User: What surface does the binder cover on this target, a polymerase beta nucleotidyltransferase domain-containing protein from the unclassified Parcubacteria group?

Target: MLNLNKVKPKIEEMAKKYNLNFMVVFGSRISGLVHKKSDVDLAYSAKRPLDYQKEYELICELRRVLNLEPKVEIELVNLDNAPPLLSKEVAFKGKLLAEITPRSFVYFQLYAFKLFVEAKPLFALRDKFIAQNL

Starting minibinder: DAEEERELYNELYSAMLDFYRRSRAAGQSEEYLSELAEEIRAVRRRFEESGGRVDDDDYESMMSILIRFGLRQ

Structure prediction before any mutation:
């Protein structure tokens, strides 16, 4: 079982190194309702985009810090371009691991909340349009 | 610093009021609306009782209210 309080200082160091605004853990592993082998789902926002090499390096360092067994998969999500439904899940159910830019997570949560509320009418309109053109 | 904290508070509080208005327009029940209104009033009362001081716990509480009620729709 991951001890999040023990790893947070190391996650904060990595967040600074990679110029992140914040990092969040989400998904079934943080709920305490894990009933089968699970991946670790992590999400981040960055001050500047991470290229593929930097993102790979970040994943490797996260595996080391979290002391994950080889079979456990990390899913790393970039929130700066995530779909509204995924952003909602992270914002509503995620747990903050590190925050470098002050209040950045609350601003993200508010943004996701507005997108979720505003996106509901747009999704419904889109679905009606699709149905009408069948 | 205090100006920045007040700006975020104002943005969150305005979002709460707007959410209430939208929920009423969407036909949410009187029970739902009354509960939401009570939470919003409690947030404002705490702000006034503190003399306008806001911390991270206040922001978390305000956002928690929005999330909880948003999930109930």
């Amino acid at each position: 079982m991951l001890n999040l309080n023990k790893v947070k200082p190391k996650i904060e160091e990595m967040a600074k190194k990679y110029n992140l605004n914040f990092m969040v853990v989400f998904g079934s592993r943080i709920s305490g309702l894990v009933h089968k082998k699970s991946d670790v789902d992590l999400a981040y926002s960055a001050k500047r985009p991470l290229d593929y090499q930097k993102e790979y390096e970040l994943i490797c360092e996260l595996r080391r810090v979290l002391n994950l067994e080889p079979k456990v998969e990390i899913e790393l999500v970039n929130l700066d371009n995530a779909p509204p439904l995924l952003s909602k899940e992270v914002a509503f159910k995620g747990k903050l691991l590190a925050e470098i830019t002050p209040r950045s997570f609350v601003y993200f949560q508010l943004y996701a909340f507005k997108l979720f509320v505003e996106a509901k009418p747009l999704f419904a309109l889109r679905d009606k349009f699709i149905a009408q053109n069948l | 610093d205090a100006e920045e904290e007040r700006e975020l508070y104002n943005e969150l509080y305005s979002a709460m009021l707007d959410f209430y208005r939208r929920s009423r327009a969407a036909g949410q029940s009187e029970e739902y609306l009354s509960e939401l209104a009570e939470e919003i009033r409690a947030v404002r009362r705490r702000f006034e009782e503190s003399g306008g001081r806001v911390d991270d716990d206040d922001y978390e509480s305000m956002m928690s209210i929005l999330i909880r009620f948003g999930l109930r729709q």

Advisor: Its first and third helices cover a largely helical patch, with the target's Arg103 at one end, Val106, Tyr107, Leu110 and Phe113 along it, and Phe92 alongside. The binder ends at residue 73, so higher numbers always belong to the target. All structures and binding outcomes here are computed predictions, not measurements. Each trial is compared with the reference, the best design so far.

User: The first trial is Glu4Tyr + Leu12Gln + Leu71Met. Glu4 forms a salt bridge with Arg103, Leu12 rests on Val106 and Leu110, and Leu71 meets Phe92. What happens?

Advisor: Predicted affinity falls sharply, and the binder has no reliable placement. Polar glutamine probably suits the greasy Val106 and Leu110 poorly, though the other substitutions may contribute.

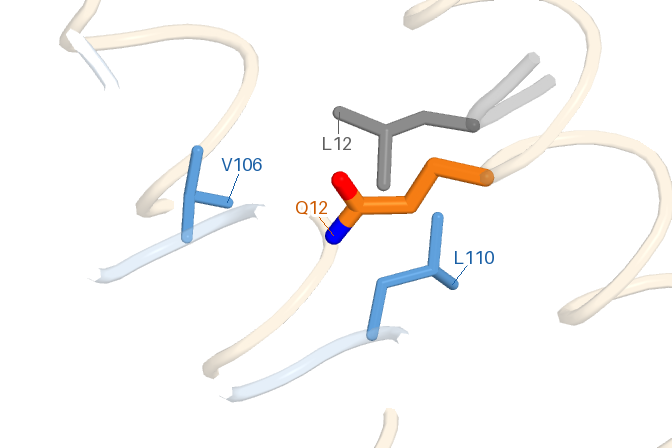
Leu12Gln near Val106 and Leu110, with the old side chain gray, the new one orange and target residues blue. The close-ups each come from a single predicted structure, whose polar contacts are dashed; the text counts only contacts that most of the models share.

User: What about Phe19Arg + Leu71Trp? Phe19 lies against Phe113, and Leu71 against Phe92.

Advisor: There is a large fall in predicted affinity. Trp71 reaches Lys88 and Phe92, but Arg19 only grazes Phe113 and Val117, and the binder's Asp18 sits near the similarly charged Glu118. Trading an aromatic contact for a charge is a plausible cause.

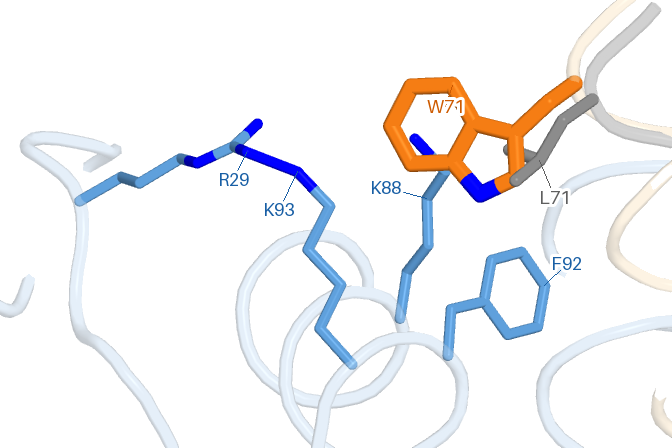
Leu71Trp with Lys88, Phe92 and Lys93.

User: In Leu8Ile + Glu11Val + Arg22Ala, Leu8 starts against Arg103, Val106 and Tyr107, Glu11 touches Leu110, and Arg22 brushes Glu118. How does that fare?

Advisor: Predicted affinity falls steeply, with no dependable binding arrangement. Isoleucine and valine branch close to the backbone, which could disturb the first helix's fit, but no single cause is isolated.

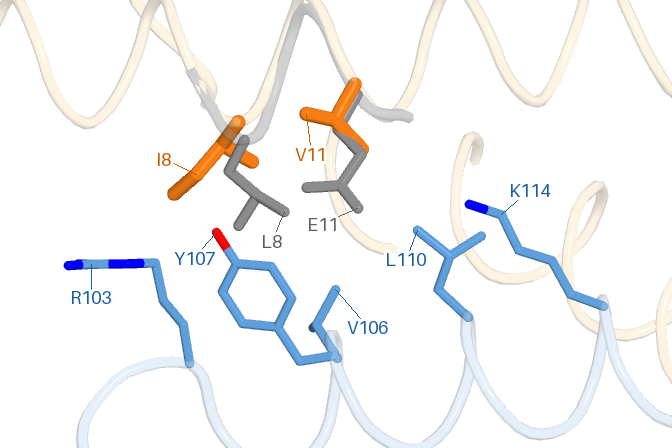
Leu8Ile + Glu11Val overlaid on the reference pose, near Arg103, Tyr107 and Leu110.

User: And Leu8Tyr + Met63Val + Ile67Val? Besides Leu8's contacts, this involves Met63 against Gln109, Leu110 and Phe113, and Ile67 against Phe92.

Advisor: Again predicted affinity falls a long way, and the placement is uncertain. Both valines shorten side chains on the third helix, possibly leaving gaps at the interface.

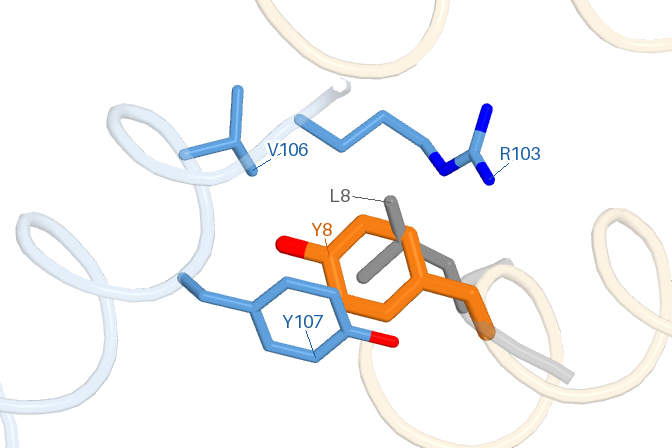
Leu8Tyr overlaid on the reference pose, beside Arg103, Val106 and Tyr107.

User: Glu4Met + Leu8Tyr changes the residue bridging to Arg103 and the one touching Arg103, Val106 and Tyr107. What is the result?

Advisor: Predicted affinity holds about level, so the reference stays. Met4 makes no lasting contact, Tyr8 keeps Arg103 and Tyr107, and the binder's Tyr59 loses Val106. New interactions may compensate: Glu11 hydrogen-bonds to Tyr107, and Asp56 pairs with Arg103. Tyr8's tolerance here points suspicion at the previous trial's valines.

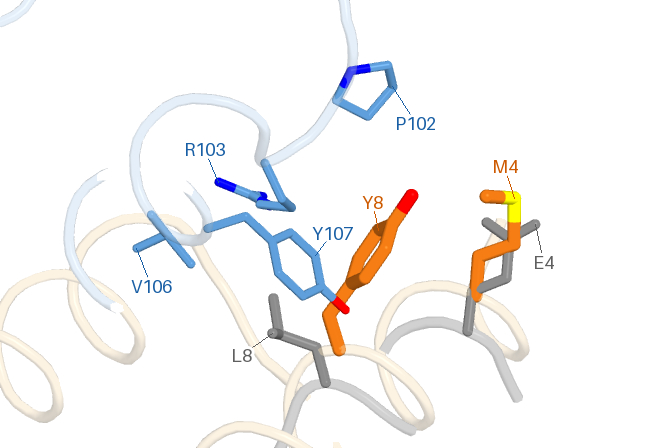
Glu4Met + Leu8Tyr around Arg103, Val106 and Tyr107.

User: Next is Leu12Tyr + Tyr59Glu + Gly70Met. Leu12 contacts Val106 and Leu110, Tyr59 contacts Arg103 and Val106, and Gly70 skims Phe113.

Advisor: Predicted affinity falls heavily, without a trustworthy pose. Tyrosine may crowd Leu12's space, or glutamate may sit badly beside Val106. Met70 cannot be judged separately.

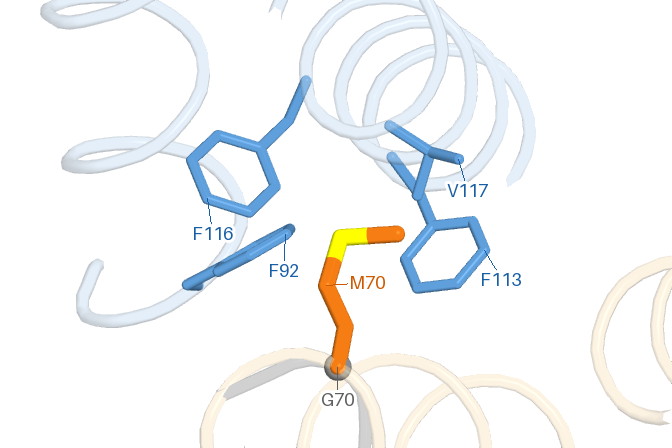
Gly70Met overlaid on the reference pose, near Phe92, Phe113, Phe116 and Val117.

User: What does Ala15Val + Asp55Thr do? Ala15 lightly touches Leu110, while Asp55, in a loop, has no steady partner on the target.

Advisor: The fall in predicted affinity is large, and no convincing pose emerges. These sparse contacts don't explain it, though position 15 may have little room.

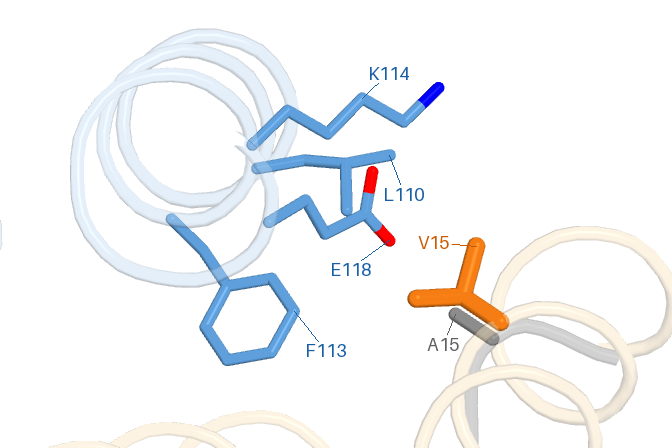
Ala15Val with Leu110, Phe113, Lys114 and Glu118.

User: How about Leu8Ile + Glu11Asp + Arg22Trp? Leu8 meets Arg103, Val106 and Tyr107, Glu11 meets Leu110, and Arg22 just reaches Glu118.

Advisor: Predicted affinity falls. Asp11 hydrogen-bonds to Tyr107, Trp22 lies over Val117, Glu118 and Pro121, and Ala15 and Met63 gain contacts. However, Ile8 loses Val106 and Leu12 loses Leu110, so a poorer central fit may outweigh the additions.

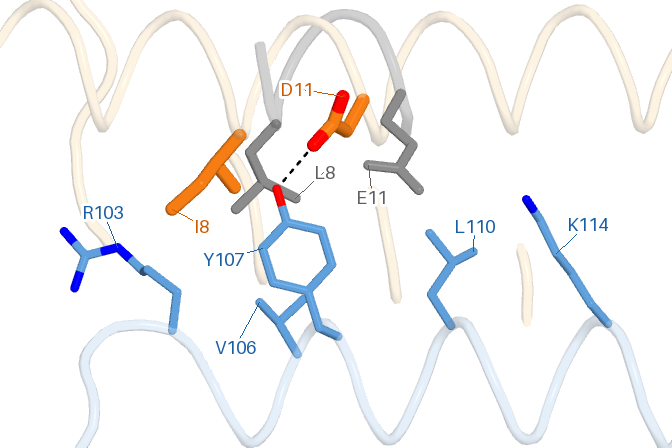
Leu8Ile + Glu11Asp near Val106, Tyr107 and Leu110.

User: In Gly70Tyr + Gln73Ala, the old residues only graze Phe113 and Lys120, respectively. What follows?

Advisor: Predicted affinity rises, and this becomes the reference. Tyr70 nestles among Lys88, Phe92, Phe113, Phe116 and Val117 and hydrogen-bonds to Lys88. Ala73 has no stable contact, and Leu71 loosens from Phe92. The ring probably fills an aromatic hollow that glycine leaves empty, although the substitutions come as a pair.

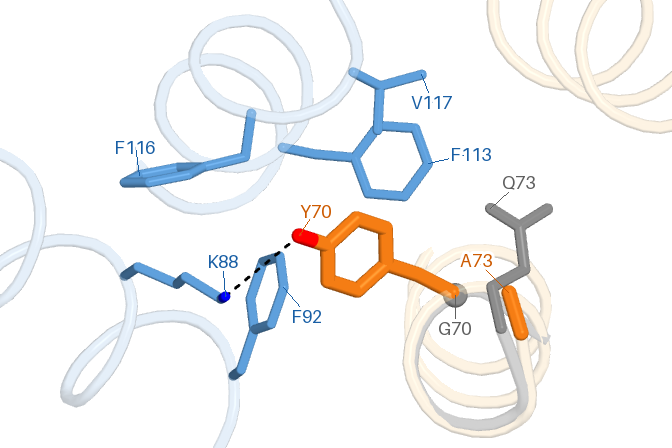
Gly70Tyr + Gln73Ala, old binder overlaid on the new pose, with Lys88, Phe92, Phe113, Phe116 and Val117.

User: Then comes Arg22Lys + Ala73Gln. Arg22 now leans on Glu118, and Ala73 sits free of the target.

Advisor: Predicted affinity is essentially unchanged, and neither substitution is kept. Lys22 touches Val117 instead, and Gln73 finds no regular partner. Restoring glutamine at no net cost supports Tyr70 as the source of the previous gain.

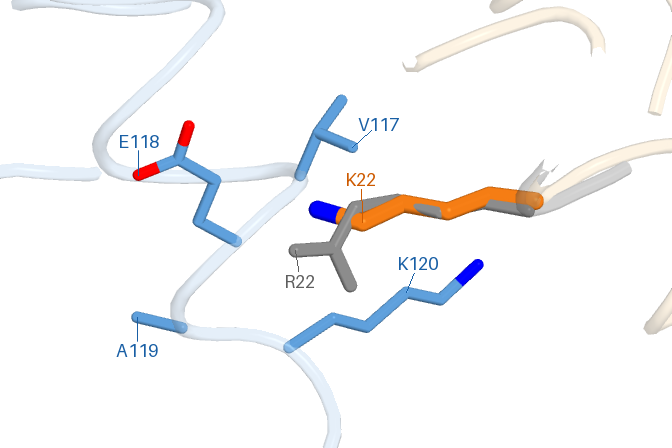
Arg22Lys near Val117, Glu118 and Lys120.

User: What of Glu4Asp + Ile67Val? In this reference, Glu4 brushes Tyr107 and Ile67 rests against Phe92.

Advisor: This pair brings a fall in predicted affinity. Asp4 loses touch with the target, while Val67 still meets Phe92. The smaller valine may cover that ring less well, but the contacts don't settle the cause.

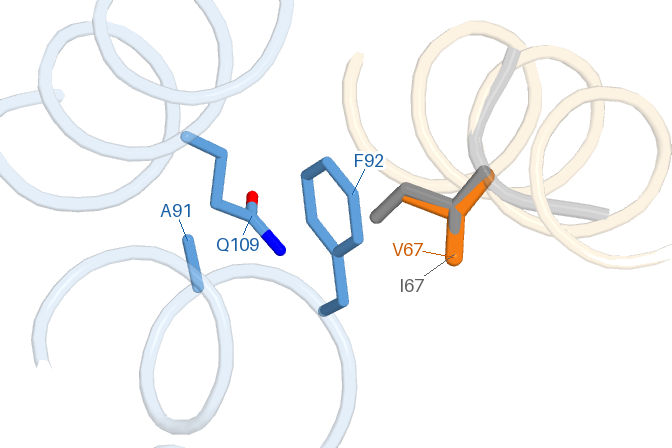
Ile67Val beside Ala91, Phe92 and Gln109.

User: And Arg22Ile + Asp56Trp, where Arg22 touches Glu118 and Asp56 is at the edge of Arg103?

Advisor: Predicted affinity falls. The binder shifts, with Ile22 on Val117 and Trp56 on Leu96, while Glu11 gains Tyr107 and Tyr70 gains a backbone hydrogen bond with Lys120. Removing an acid near Arg103, or accommodating the bulky tryptophan, may cost more than these contacts return.

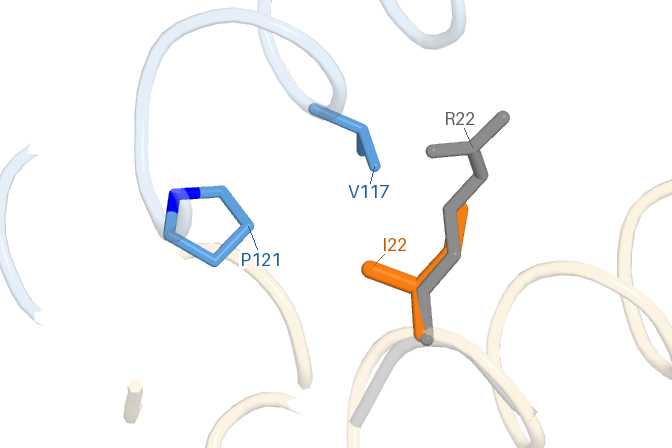
Arg22Ile near Val117 and Pro121, with the old binder overlaid on the new pose.

User: Consider Glu38Ala + Arg46Lys + Tyr59Leu. Glu38 and Arg46, on the second helix, have no steady target contacts, and Tyr59 touches Arg103 and Val106.

Advisor: Predicted affinity rises, and all three enter the reference. Ala38 and Lys46 remain off the interface, and Leu59 keeps Arg103. Met63 now reaches Val106 and Glu5 lies closer against Arg103, though Glu60 approaches the like-charged Glu99. The smaller leucine may let its neighbors settle, but effects from the second helix cannot be excluded.

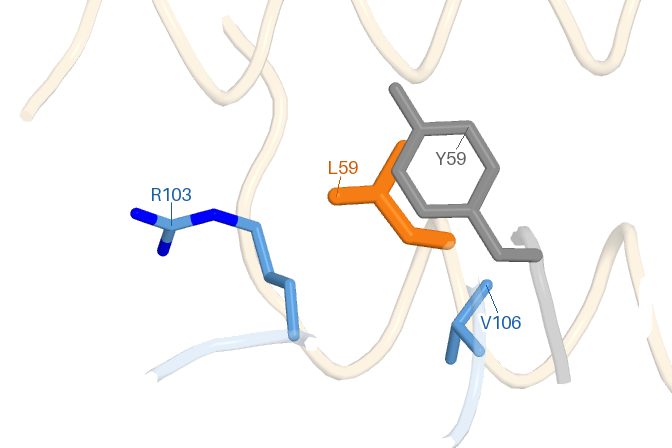
Tyr59Leu with Arg103 and Val106.

User: What happens with Glu5Arg + Glu60Val? Glu5 has a salt bridge to Arg103, and Glu60 is near Glu99.

Advisor: Little changes in predicted affinity, so the reference stands. Arg5 puts a positive charge against Arg103, Val60 brushes Val106, and Asp56 nestles against Arg103. Relieving one charge repulsion may offset creating another.

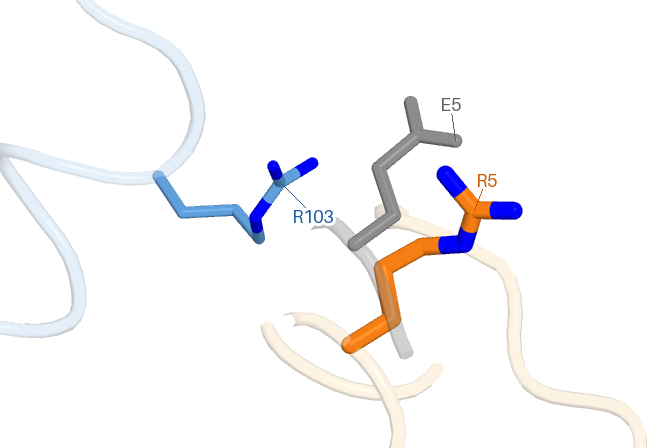
Glu5Arg beside Arg103.

User: And Glu4Asp + Ala73Ile? Here Glu4 pairs with Arg103, and Ala73 skims Lys120.

Advisor: Predicted affinity stays much the same, and both are set aside. Asp4 only grazes Arg103 and Tyr107, and Ile73 makes no persistent contact. Glu4's salt bridge seems dispensable, which makes Ile67Val the likelier cause of the earlier fall with Glu4Asp.

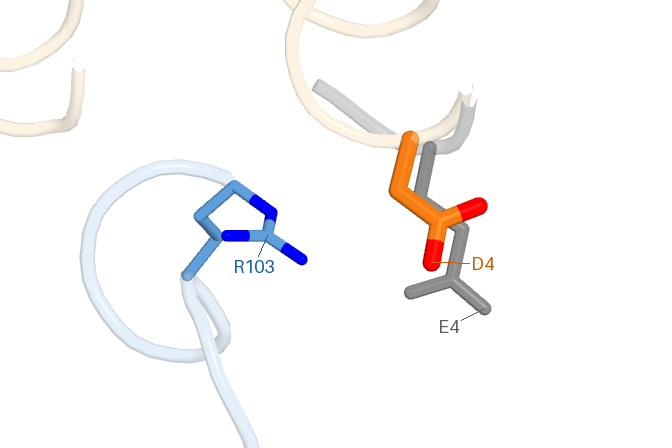
Glu4Asp beside Arg103.

User: How does Glu4Asn + Leu71Gln compare? Glu4 bridges to Arg103, and Leu71 now has only slight contact with Phe92.

Advisor: It leaves predicted affinity about level and the reference in place. Asn4 brushes Arg103 and Tyr107, Gln71 brushes Phe92 and Lys93, and Glu60 is no longer close to Glu99. Both substituted positions appear peripheral enough to accept neutral polar residues.

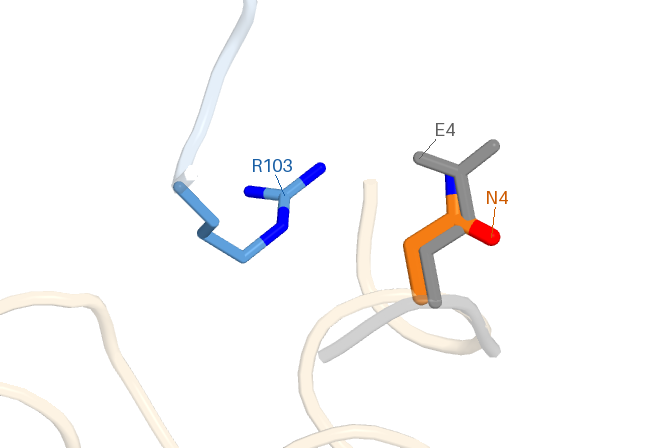
Glu4Asn beside Arg103.

User: Next is Glu11Tyr + Phe19Ile + Glu60Gly. Glu11 lightly touches Tyr107, Leu110 and Lys114, Phe19 lies on Phe113 and Val117, and Glu60 neighbors Glu99.

Advisor: Predicted affinity falls sharply. In a shifted pose, Tyr11 meets Leu110 and Pro121, Ile19 hardly reaches Phe113, and Gly60 has no contact. Glu4 loses its salt bridge, and Leu8 leaves Arg103 and Val106. Losing Phe19's ring again may matter, though Tyr11 could displace the binder and glycine could weaken the third helix.

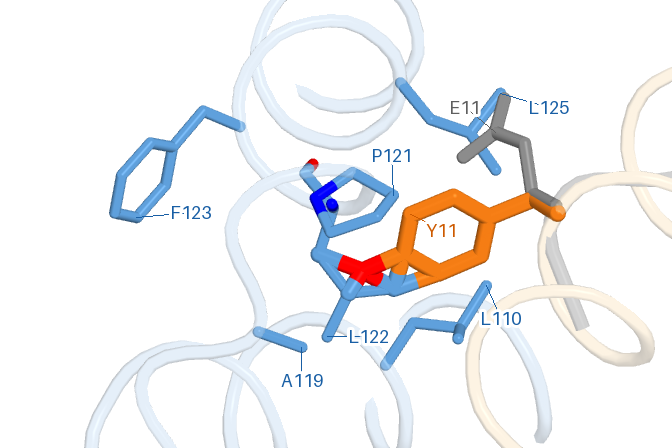
Glu11Tyr near Leu110 and Pro121, with the old binder overlaid on the new pose.

User: What about Glu5Tyr + Asp56Ser + Leu66Ile? Glu5 and Asp56 both form salt bridges with Arg103, and Leu66 sits against Phe113.

Advisor: A steep fall in predicted affinity follows, with no credible placement. Removing both acids may leave Arg103 poorly matched, and isoleucine may fit Phe113 less well than leucine.

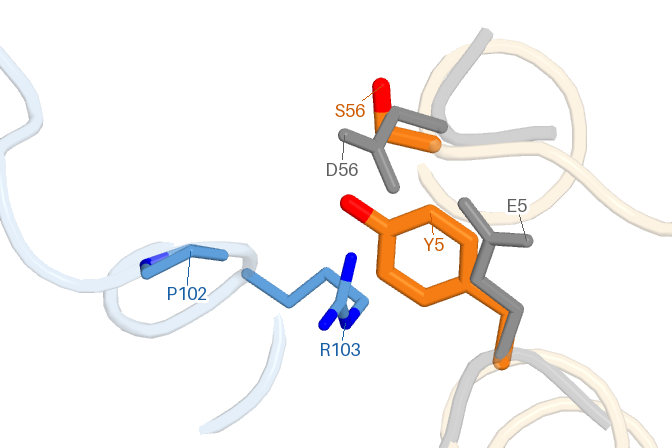
Glu5Tyr + Asp56Ser overlaid on the reference pose, near Pro102 and Arg103.

User: And Leu8Phe + Met63Ser? Leu8 contacts Arg103, Val106 and Tyr107, while Met63 spans Val106, Gln109, Leu110 and Phe113.

Advisor: Predicted affinity falls by a wide margin. Phe8 touches Val106, Tyr107 and Leu110, and Ser63 retains only Gln109, through a hydrogen bond. That bond probably cannot replace methionine's nonpolar coverage, consistent with the earlier trial containing Met63Val.

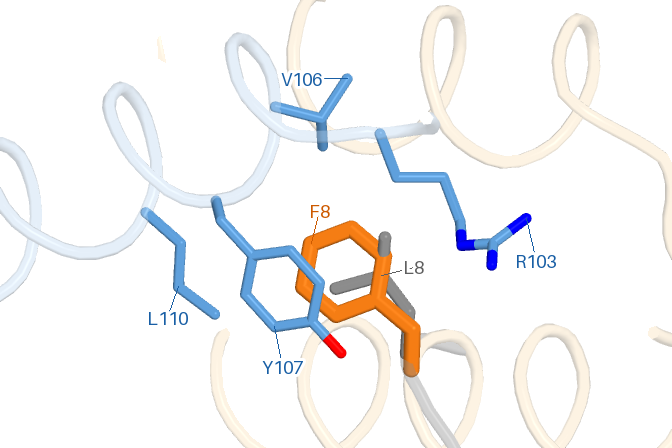
Leu8Phe among Arg103, Val106, Tyr107 and Leu110, with the old binder overlaid on the new pose.

User: Which design is best overall?

Advisor: The one carrying Glu38Ala + Arg46Lys + Tyr59Leu + Gly70Tyr + Gln73Ala. Its predicted affinity is far above the starting design's, and its interface is modeled with confidence.

Final design: DAEEERELYNELYSAMLDFYRRSRAAGQSEEYLSELAAEIRAVRRKFEESGGRVDDDDLESMMSILIRFYLRA

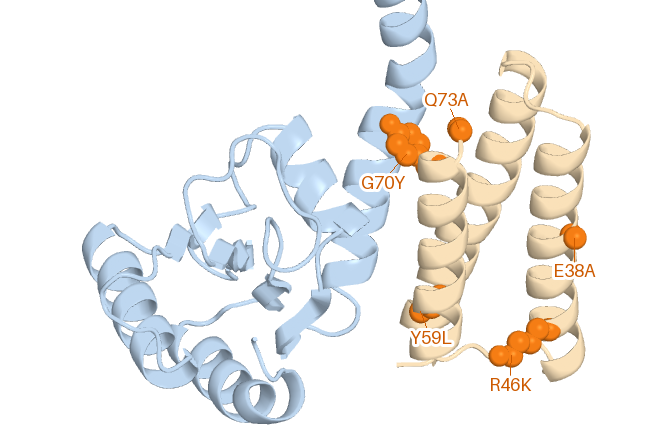
The final complex, with the target pale blue, the binder pale orange and side chains that differ from the start as orange spheres.

User: What does this target want from a binder?

Advisor: The predictions favor close nonpolar packing along the target's Val106, Leu110 and Phe113. The binder supplies it through Leu8, Leu12, aromatic Phe19, long Met63 and Leu66, with Ile67 against Phe92. The best-supported addition is tyrosine at position 70, filling the hollow lined by Phe92, Phe113, Phe116 and Val117.

Around Arg103, they favor Leu59 and some acidic company from Glu4, Glu5 and Asp56, although the bridge from either glutamate can be spared. Positions 4 and 73, and position 71 once Tyr70 is present, appear forgiving.

Since every trial combines substitutions, the cautions are inferences. The predictions argue against shortening Met63 or Ile67, replacing Phe19's ring, putting polar or bulkier residues at position 12, and removing several acids around Arg103 together. They also disfavor gaining contacts at the rim at the expense of the central fit.